Side-chain replacements in a nanobody against a bacterial DUF1579 domain-containing protein

The starting design is a nanobody (VHH) that sits against a bacterial DUF1579 domain-containing protein mainly through its CDR3 loop. All structures and effects on binding described here are inferred by computation, not observed in experiments.

Target sequence: MHDFDFLEGGWTAHQRRLKVRGAASAEWDEFSSQLCSTQYLDGVTNVDEVVFPTKGWAGLTVRAFDIEKRQWSVYWISSRSGKMFPPVVGGFTGDRGEFYGEDEDDGRHVKVRYTWTKLGPDRARWEQAFSYDDRTWEINWTAEFSRAAPTSCVLGRPQLR

Starting design: EVQLVESGGGLVQPGGSLRLSCAASGFLVSKVSMSWVRQAPGKGLEWIGRINAGGKPKYNPSLESLVTISRDNSKNTLYLQMNSLRAEDTATYYCARTVYYREDGYYEEFDYWGQGTTVTVSS

Structure prediction before any mutation:
Amino acid sequence: MHDFDFLEGGWTAHQRRLKVRGAASAEWDEFSSQLCSTQYLDGVTNVDEVVFPTKGWAGLTVRAFDIEKRQWSVYWISSRSGKMFPPVVGGFTGDRGEFYGEDEDDGRHVKVRYTWTKLGPDRARWEQAFSYDDRTWEINWTAEFSRAAPTSCVLGRPQLR
Amino acid sequence: EVQLVESGGGLVQPGGSLRLSCAASGFLVSKVSMSWVRQAPGKGLEWIGRINAGGKPKYNPSLESLVTISRDNSKNTLYLQMNSLRAEDTATYYCARTVYYREDGYYEEFDYWGQGTTVTVSS
Repeated sequence: MHDFDFLEGGWTAHQRRLKVRGAASAEWDEFSSQLCSTQYLDGVTNVDEVVFPTKGWAGLTVRAFDIEKRQWSVYWISSRSGKMFPPVVGGFTGDRGEFYGEDEDDGRHVKVRYTWTKLGPDRARWEQAFSYDDRTWEINWTAEFSRAAPTSCVLGRPQLR
Repeated sequence: EVQLVESGGGLVQPGGSLRLSCAASGFLVSKVSMSWVRQAPGKGLEWIGRINAGGKPKYNPSLESLVTISRDNSKNTLYLQMNSLRAEDTATYYCARTVYYREDGYYEEFDYWGQGTTVTVSS
């Protein structure tokens, strides 16, 4: 339950998000984000808020460690809906975390994969991939994180610039 | 280069029907979600519906009984069939390529728009 200790505090990230999914497209959107992550319940839970200033919305991730099963459940909530999405479930092996779940993408069933890569105390990478056929995976969202100044977070919340 | 060209607008009497076309180039309509959107004079944009890459349409519930979205992949063309037209259906009708991100919470973005075709419903 210390797998997300690295994420504690404030971050900025360069985001890349595929505009056309499931079509082998090369059309990417790029934007910045600010994120603040806080641990609760002695590391059993952590929560982050990420803001996308140029997009005008924010998201919340809740991560909970199931002590009995020794695995994480990761939940996403968007400020545009308030809906808690189906979780992805997994954990870390060394510096690499993989988390799997299922959802729908515009009426199509998808398998969802999150991948975290720890790149030292001040750097990290996150990736999302979908599989539409349970055999091939398409990365459709990446975030390259850089540690931000402590003043970038107030009460666990990103400070908009 | 991505282009969307609507056609088929014009004057129609109340109770009439009309089919609008949207010819696409620079991408395949069979690979993306496509939307129809309209704007009545002096009003904001109103979403009519969407057809996803798999060919399944979804409609604004208030318009569902009046419209049908279809496509012809061999002609790379999207269609909007409108029936039982009323004066309040007078608007400029646009097709748009839809960028749909589930993570945003059912938010749709439109990254390419046609110039629009005008429909006037008047006796």

Numbering is sequential along each chain. In CDR3, binder Arg102 forms a salt bridge with target Asp103, binder Glu103 with target Arg21, and binder Asp104 with target Arg17 and Arg80. Each also lies against aromatic target side chains. CDR1 rests on the target loop bearing Val20 and Ala23 and hydrogen-bonds to target Asp106.

1. With p.Ala53Glu/p.Asp104Tyr, the modelled interface deteriorates sharply relative to the starting design. Binder Ala53, in CDR2, has no stable contact beforehand, whereas Asp104 pairs with two target arginines and lies against target Trp57. The candidate cannot be placed reliably. Losing the acid is a plausible cause, although the two replacements are not separated.

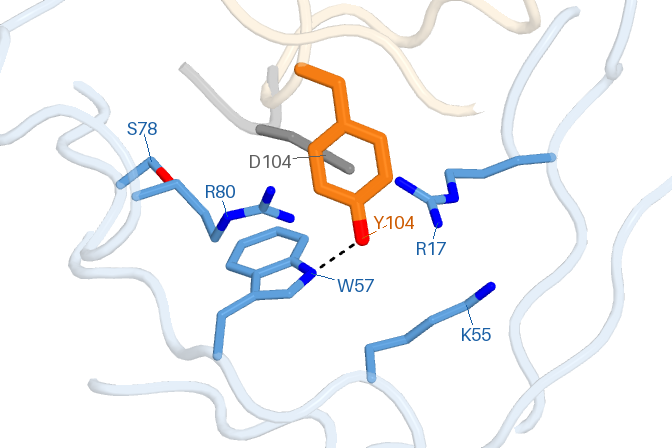
Binder p.Asp104Tyr near target Arg17, Trp57 and Arg80, with the old side chain gray, the new one orange and target residues blue. Throughout, dashed lines are the polar contacts of just the one model drawn; the text follows the consensus of the predictions, so the two can differ.

2. The modelled interface deteriorates with p.Gly105Val/p.Tyr106Asp in CDR3. Valine settles against target Ser81 and Phe85, which glycine only grazes, but aspartate loses the tyrosine's hydrogen bond and packing with target Lys83. The pose shifts, and binder Tyr101 leaves target Arg17 and Arg21. Either the added bulk or the missing ring could be responsible.

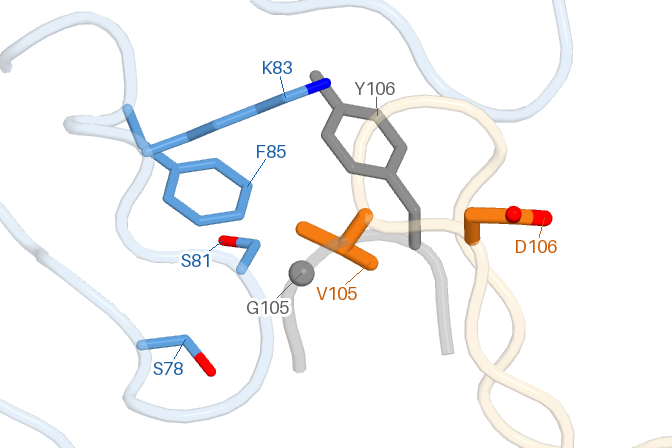
Binder p.Gly105Val/p.Tyr106Asp beside target Ser81, Lys83 and Phe85.

3. Under p.Arg97Asn, at the base of CDR3, the modelled interface deteriorates. The shorter, neutral asparagine gives up the salt bridge to target Glu27 and finds no lasting partner. Binder Asp111 also loses its bridge to target Lys19, suggesting that arginine helps organize the neighbouring charge pairs.

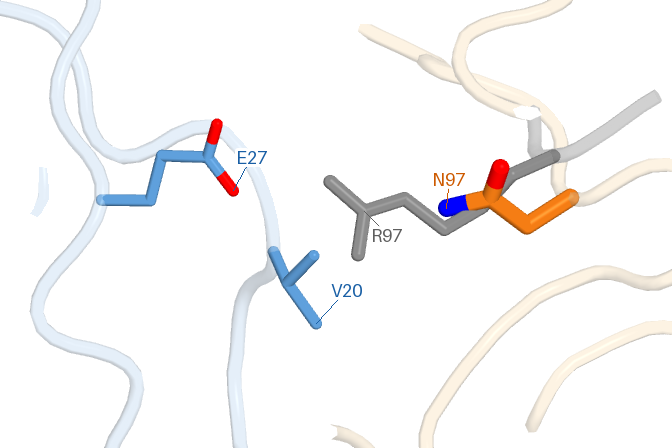
Binder p.Arg97Asn with target Val20 and Glu27.

4. The candidate p.Asp104Met/p.Gly105Thr shows a large deterioration of the modelled interface. Methionine cannot reproduce the salt bridges to target Arg17 and Arg80, and threonine adds a branched side chain where glycine skims the target. With no dependable pose to inspect, lost charge and crowding both remain conjectures.

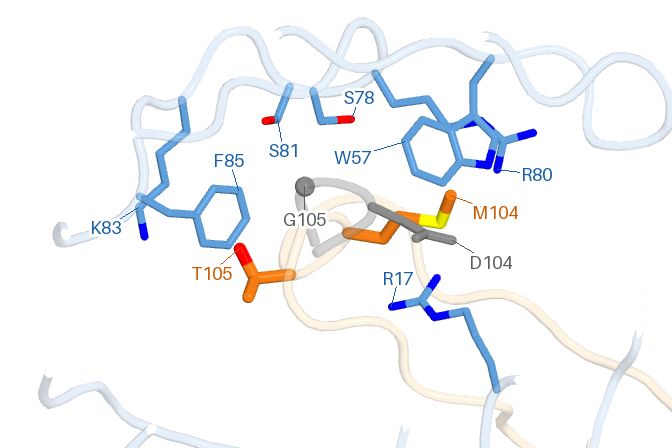
Binder p.Asp104Met/p.Gly105Thr among target Arg17, Trp57, Arg80 and Phe85.

5. After p.Glu103Phe/p.Asp104Tyr, the modelled interface deteriorates severely. Binder Glu103 originally pairs with target Arg21, hydrogen-bonds to target Gln128 and rests on target Trp141. With both acids made aromatic, no reliable placement emerges. This patch appears to need negative charge despite its exposed rings.

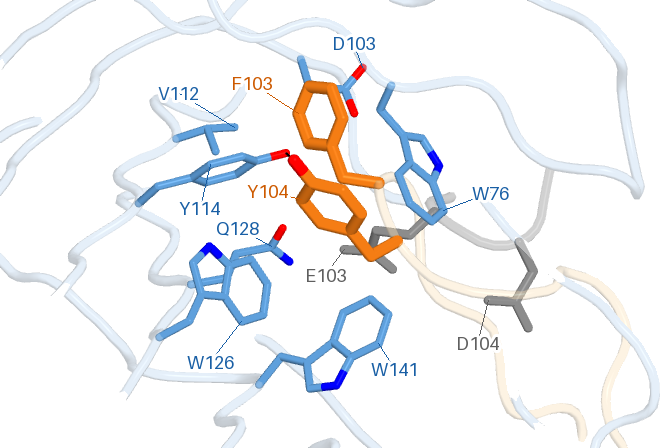
The site of binder p.Glu103Phe/p.Asp104Tyr, with target Trp76, Gln128 and Trp141.

6. With p.Tyr101Arg/p.Glu103Asp, the modelled interface improves, and this candidate becomes the best design so far. Binder Asp103 keeps the glutamate's contacts and adds a salt bridge to target Arg17. Binder Arg101 retains packing against target Arg17 and Arg21 and hydrogen-bonds to the backbone of target Lys19, although it sits among like charges. The new polar contacts may outweigh both that repulsion and the loss of the bridge from binder Arg97 to target Glu27, but neither replacement can be credited alone.

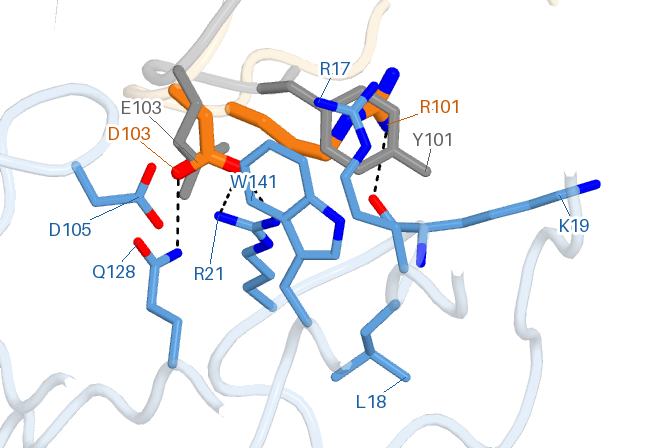
Binder p.Tyr101Arg/p.Glu103Asp near target Arg17, Lys19, Arg21 and Gln128.

7. The CDR1 replacement p.Leu28Pro improves the modelled interface and is carried forward. Leucine has no persistent contact, whereas proline rests against target Ala23. This small nonpolar contact, perhaps helped by a stiffer loop backbone, may explain the gain. Elsewhere, hydrogen bonds are both gained and lost, with binder Tyr106 now bonding to target Arg80.

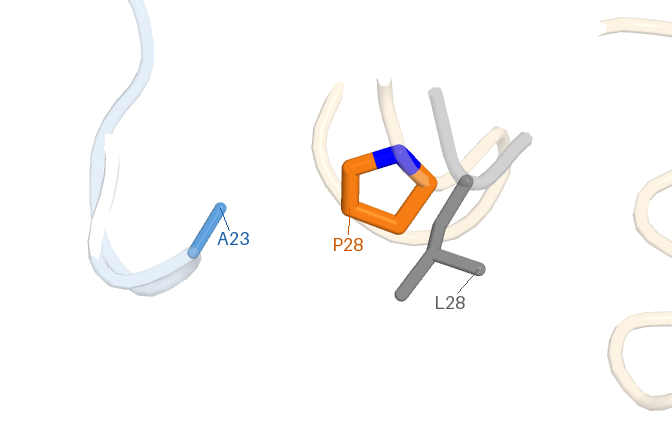
Binder p.Leu28Pro beside target Ala23.

8. For p.Val99Ile/p.Arg101Tyr, the modelled interface improves, and both replacements enter the best design so far. Isoleucine, like valine, lies against target Lys19. The restored tyrosine contacts target Arg17 and Lys19, while binder Tyr100 gains a backbone hydrogen bond to target Arg21. Removing a positive charge from this basic patch probably helps, as may the larger aliphatic side chain, but their shares are unresolved.

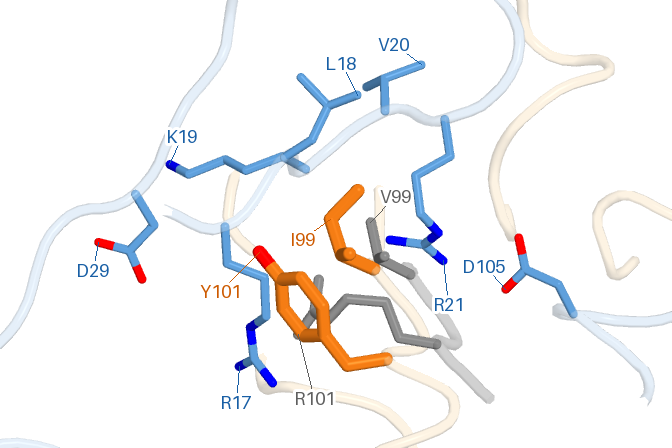
Binder p.Val99Ile/p.Arg101Tyr with target Arg17, Lys19 and Arg21.

9. The modelled interface is essentially unchanged by p.Glu108Trp in CDR3, which is not retained. Glutamate's salt bridge to target Arg80 disappears, and tryptophan merely brushes target Asp106. Binder Tyr107 comes to rest against target Arg80, so the bridge seems either dispensable or compensated.

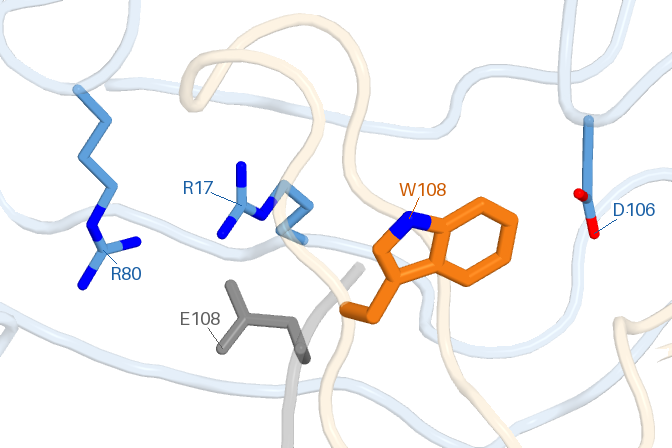
Binder p.Glu108Trp near target Arg17, Arg80 and Asp106.

10. A steep deterioration of the modelled interface follows p.Pro28Ile/p.Arg102Tyr. Isoleucine scarcely reaches target Ala23. Tyrosine preserves the arginine's packing against target Phe85 and Asp103, but loses the salt bridge to that aspartate and the hydrogen bond to target Gln128. Packing alone may be insufficient here, though the loss of proline could also contribute.

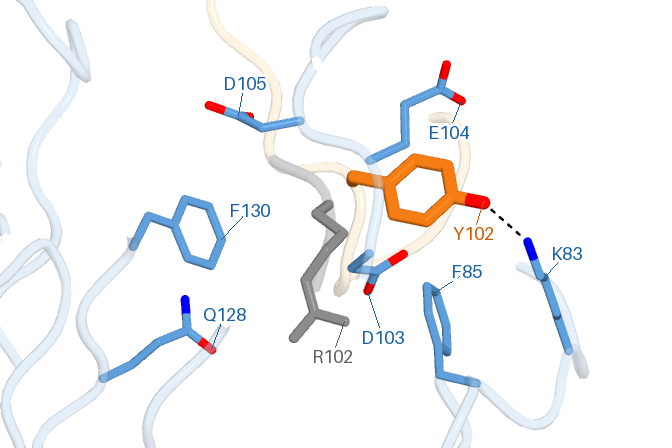
Binder p.Arg102Tyr among target Phe85, Asp103, Gln128 and Phe130.

11. With p.Ser33Pro/p.Gly105Ala, the modelled interface deteriorates greatly. Binder Ser33, in CDR1, holds target Asp106 through backbone and side-chain hydrogen bonds; proline, lacking both an amide hydrogen and a hydroxyl, makes neither. Alanine adds contact with target Arg80 and Ser81, while CDR1 loses packing against target Gly22 and Ala23. The lost bonds are a likely cost, and the glycine may matter too.

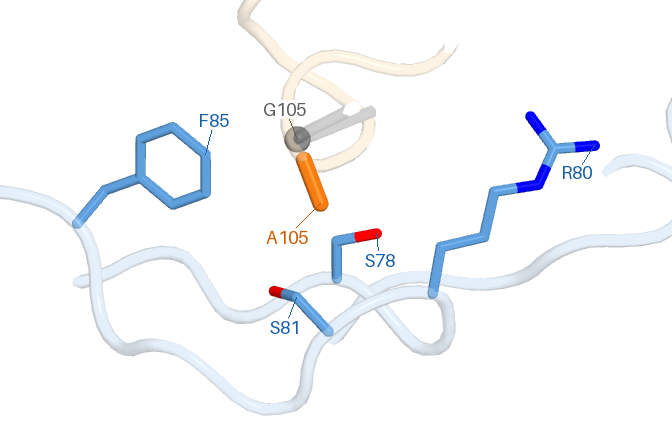
Binder p.Gly105Ala beside target Ser78, Arg80, Ser81 and Phe85.

12. The pair p.Val32Leu/p.Glu108Ser makes the modelled interface deteriorate sharply. Leucine still meets target Val20, but the pose shifts and CDR1 loses its hold on target Gly22 and Ala23. Serine forfeits the bridge to target Arg80. Because candidate 9 tolerates losing that bridge, suspicion falls on the longer leucine, although serine need not behave like tryptophan.

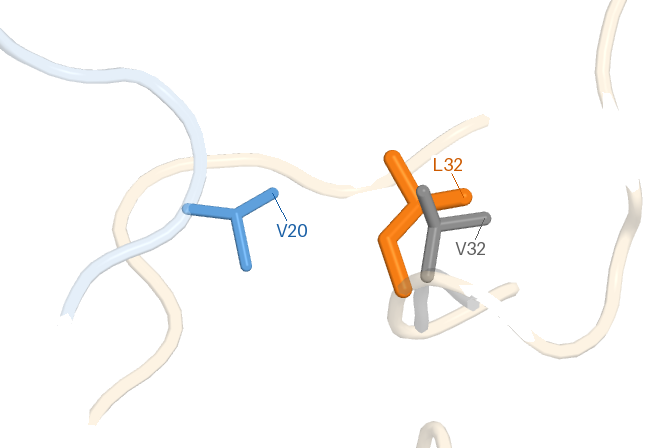
Binder p.Val32Leu at target Val20, with the old binder laid onto the new pose.

13. In the candidate p.Val32Trp/p.Tyr107Asn, the modelled interface deteriorates. Tryptophan extends the contact with target Val20 to Lys19 and Glu27, while asparagine trades a hydrogen bond to target Asp106 for packing against target Arg80. CDR1 again loses contact with target Gly22 and Ala23, consistent with bulk at binder position 32 displacing its neighbours.

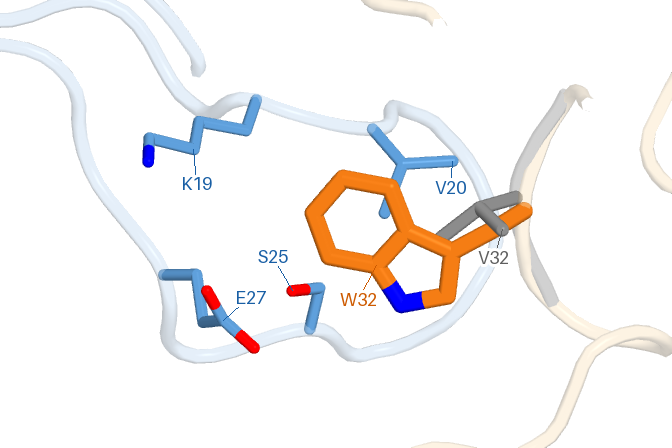
Binder p.Val32Trp near target Lys19, Val20 and Glu27, with the old binder laid onto the new pose.

14. At the end of CDR3, p.Asp111Gln/p.Tyr112Leu causes the modelled interface to deteriorate. Binder Asp111 has no stable partner by this stage, and glutamine only grazes target Lys19; leucine loses the tyrosine's faint contact with target Glu27. These local changes explain little. An indirect effect on the loop is possible, since binder Tyr101, Tyr106 and Tyr107 each lose a contact.

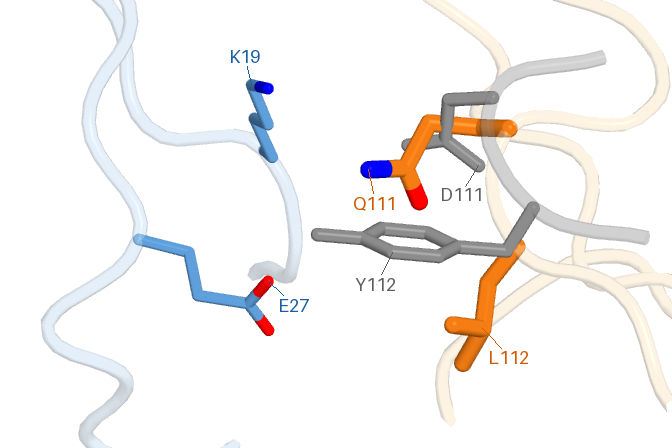
Binder p.Asp111Gln/p.Tyr112Leu with target Lys19 and Glu27.

15. The modelled interface deteriorates under p.Ile99Tyr. Tyrosine keeps the contact with target Lys19 and reaches target Asp29, and neighbouring CDR3 residues gain hydrogen bonds. However, binder Pro28 and Lys31 lose their packing against target Ala23 and Gly22, respectively. The larger ring seems to be accommodated at the expense of CDR1.

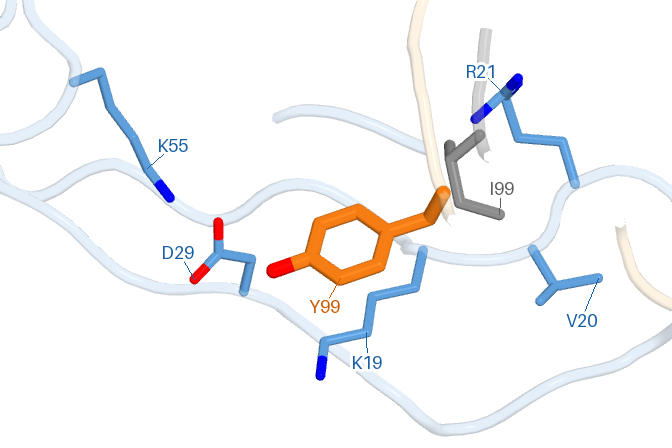
Binder p.Ile99Tyr near target Lys19, Val20 and Asp29.

16. With p.Arg97Ile/p.Tyr106Gln, the modelled interface deteriorates severely. Isoleucine removes the salt bridge to target Glu27, which is present again in the best design so far. Glutamine, like tyrosine, rests on target Arg80, now hydrogen-bonding to its backbone, while binder Pro28 leaves target Ala23. Candidate 3 suggests that losing Arg97 accounts for at least part of the decline.

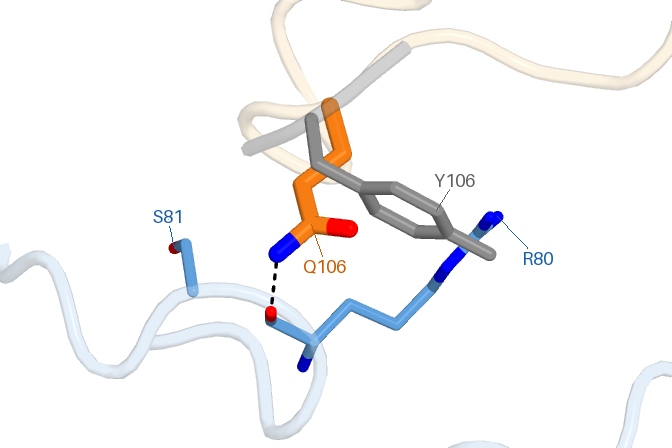
Binder p.Tyr106Gln beside target Arg80 and Ser81.

The best design overall is candidate 8, which differs from the start by p.Leu28Pro/p.Val99Ile/p.Glu103Asp. Its modelled interface is greatly improved over the starting one and is predicted with confidence.

Final design: EVQLVESGGGLVQPGGSLRLSCAASGFPVSKVSMSWVRQAPGKGLEWIGRINAGGKPKYNPSLESLVTISRDNSKNTLYLQMNSLRAEDTATYYCARTIYYRDDGYYEEFDYWGQGTTVTVSS

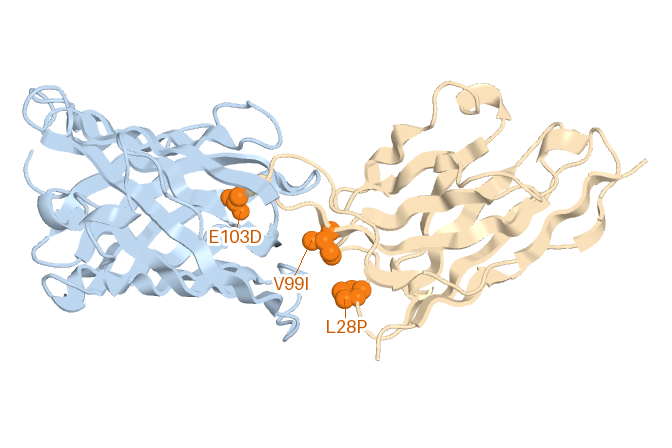
The whole final complex, with the target pale blue, the binder pale orange and side chains that differ from the start as orange spheres.

Against this target, the predictions favor a CDR3 with complementary charges: binder Arg102 facing target Asp103, binder Asp104 between target Arg17 and Arg80, and binder Arg97 facing target Glu27. They also favor a short acid at binder position 103, whose final contacts are with target Trp76, Gln128 and Trp141 rather than the arginines. Binder Ile99, Tyr101 and Tyr106 supply uncharged packing against the target's long basic side chains. In CDR1, the favored side chains are compact: Pro28 against target Ala23, Val32 against target Val20, and Ser33 hydrogen-bonding to target Asp106, which the CDR2 backbone also engages.

The predictions disfavor neutralizing binder positions 97 and 102 to 104, enlarging Val32 or Gly105, and placing proline at 33 or tyrosine at 99, whereas position 108 tolerates tryptophan. Single replacements support the conclusions at 28, 97, 99 and 108; the others rest on combined changes and are less certain. Extra local contact is generally not favored when it comes with a loss of CDR1 packing against target Gly22 and Ala23.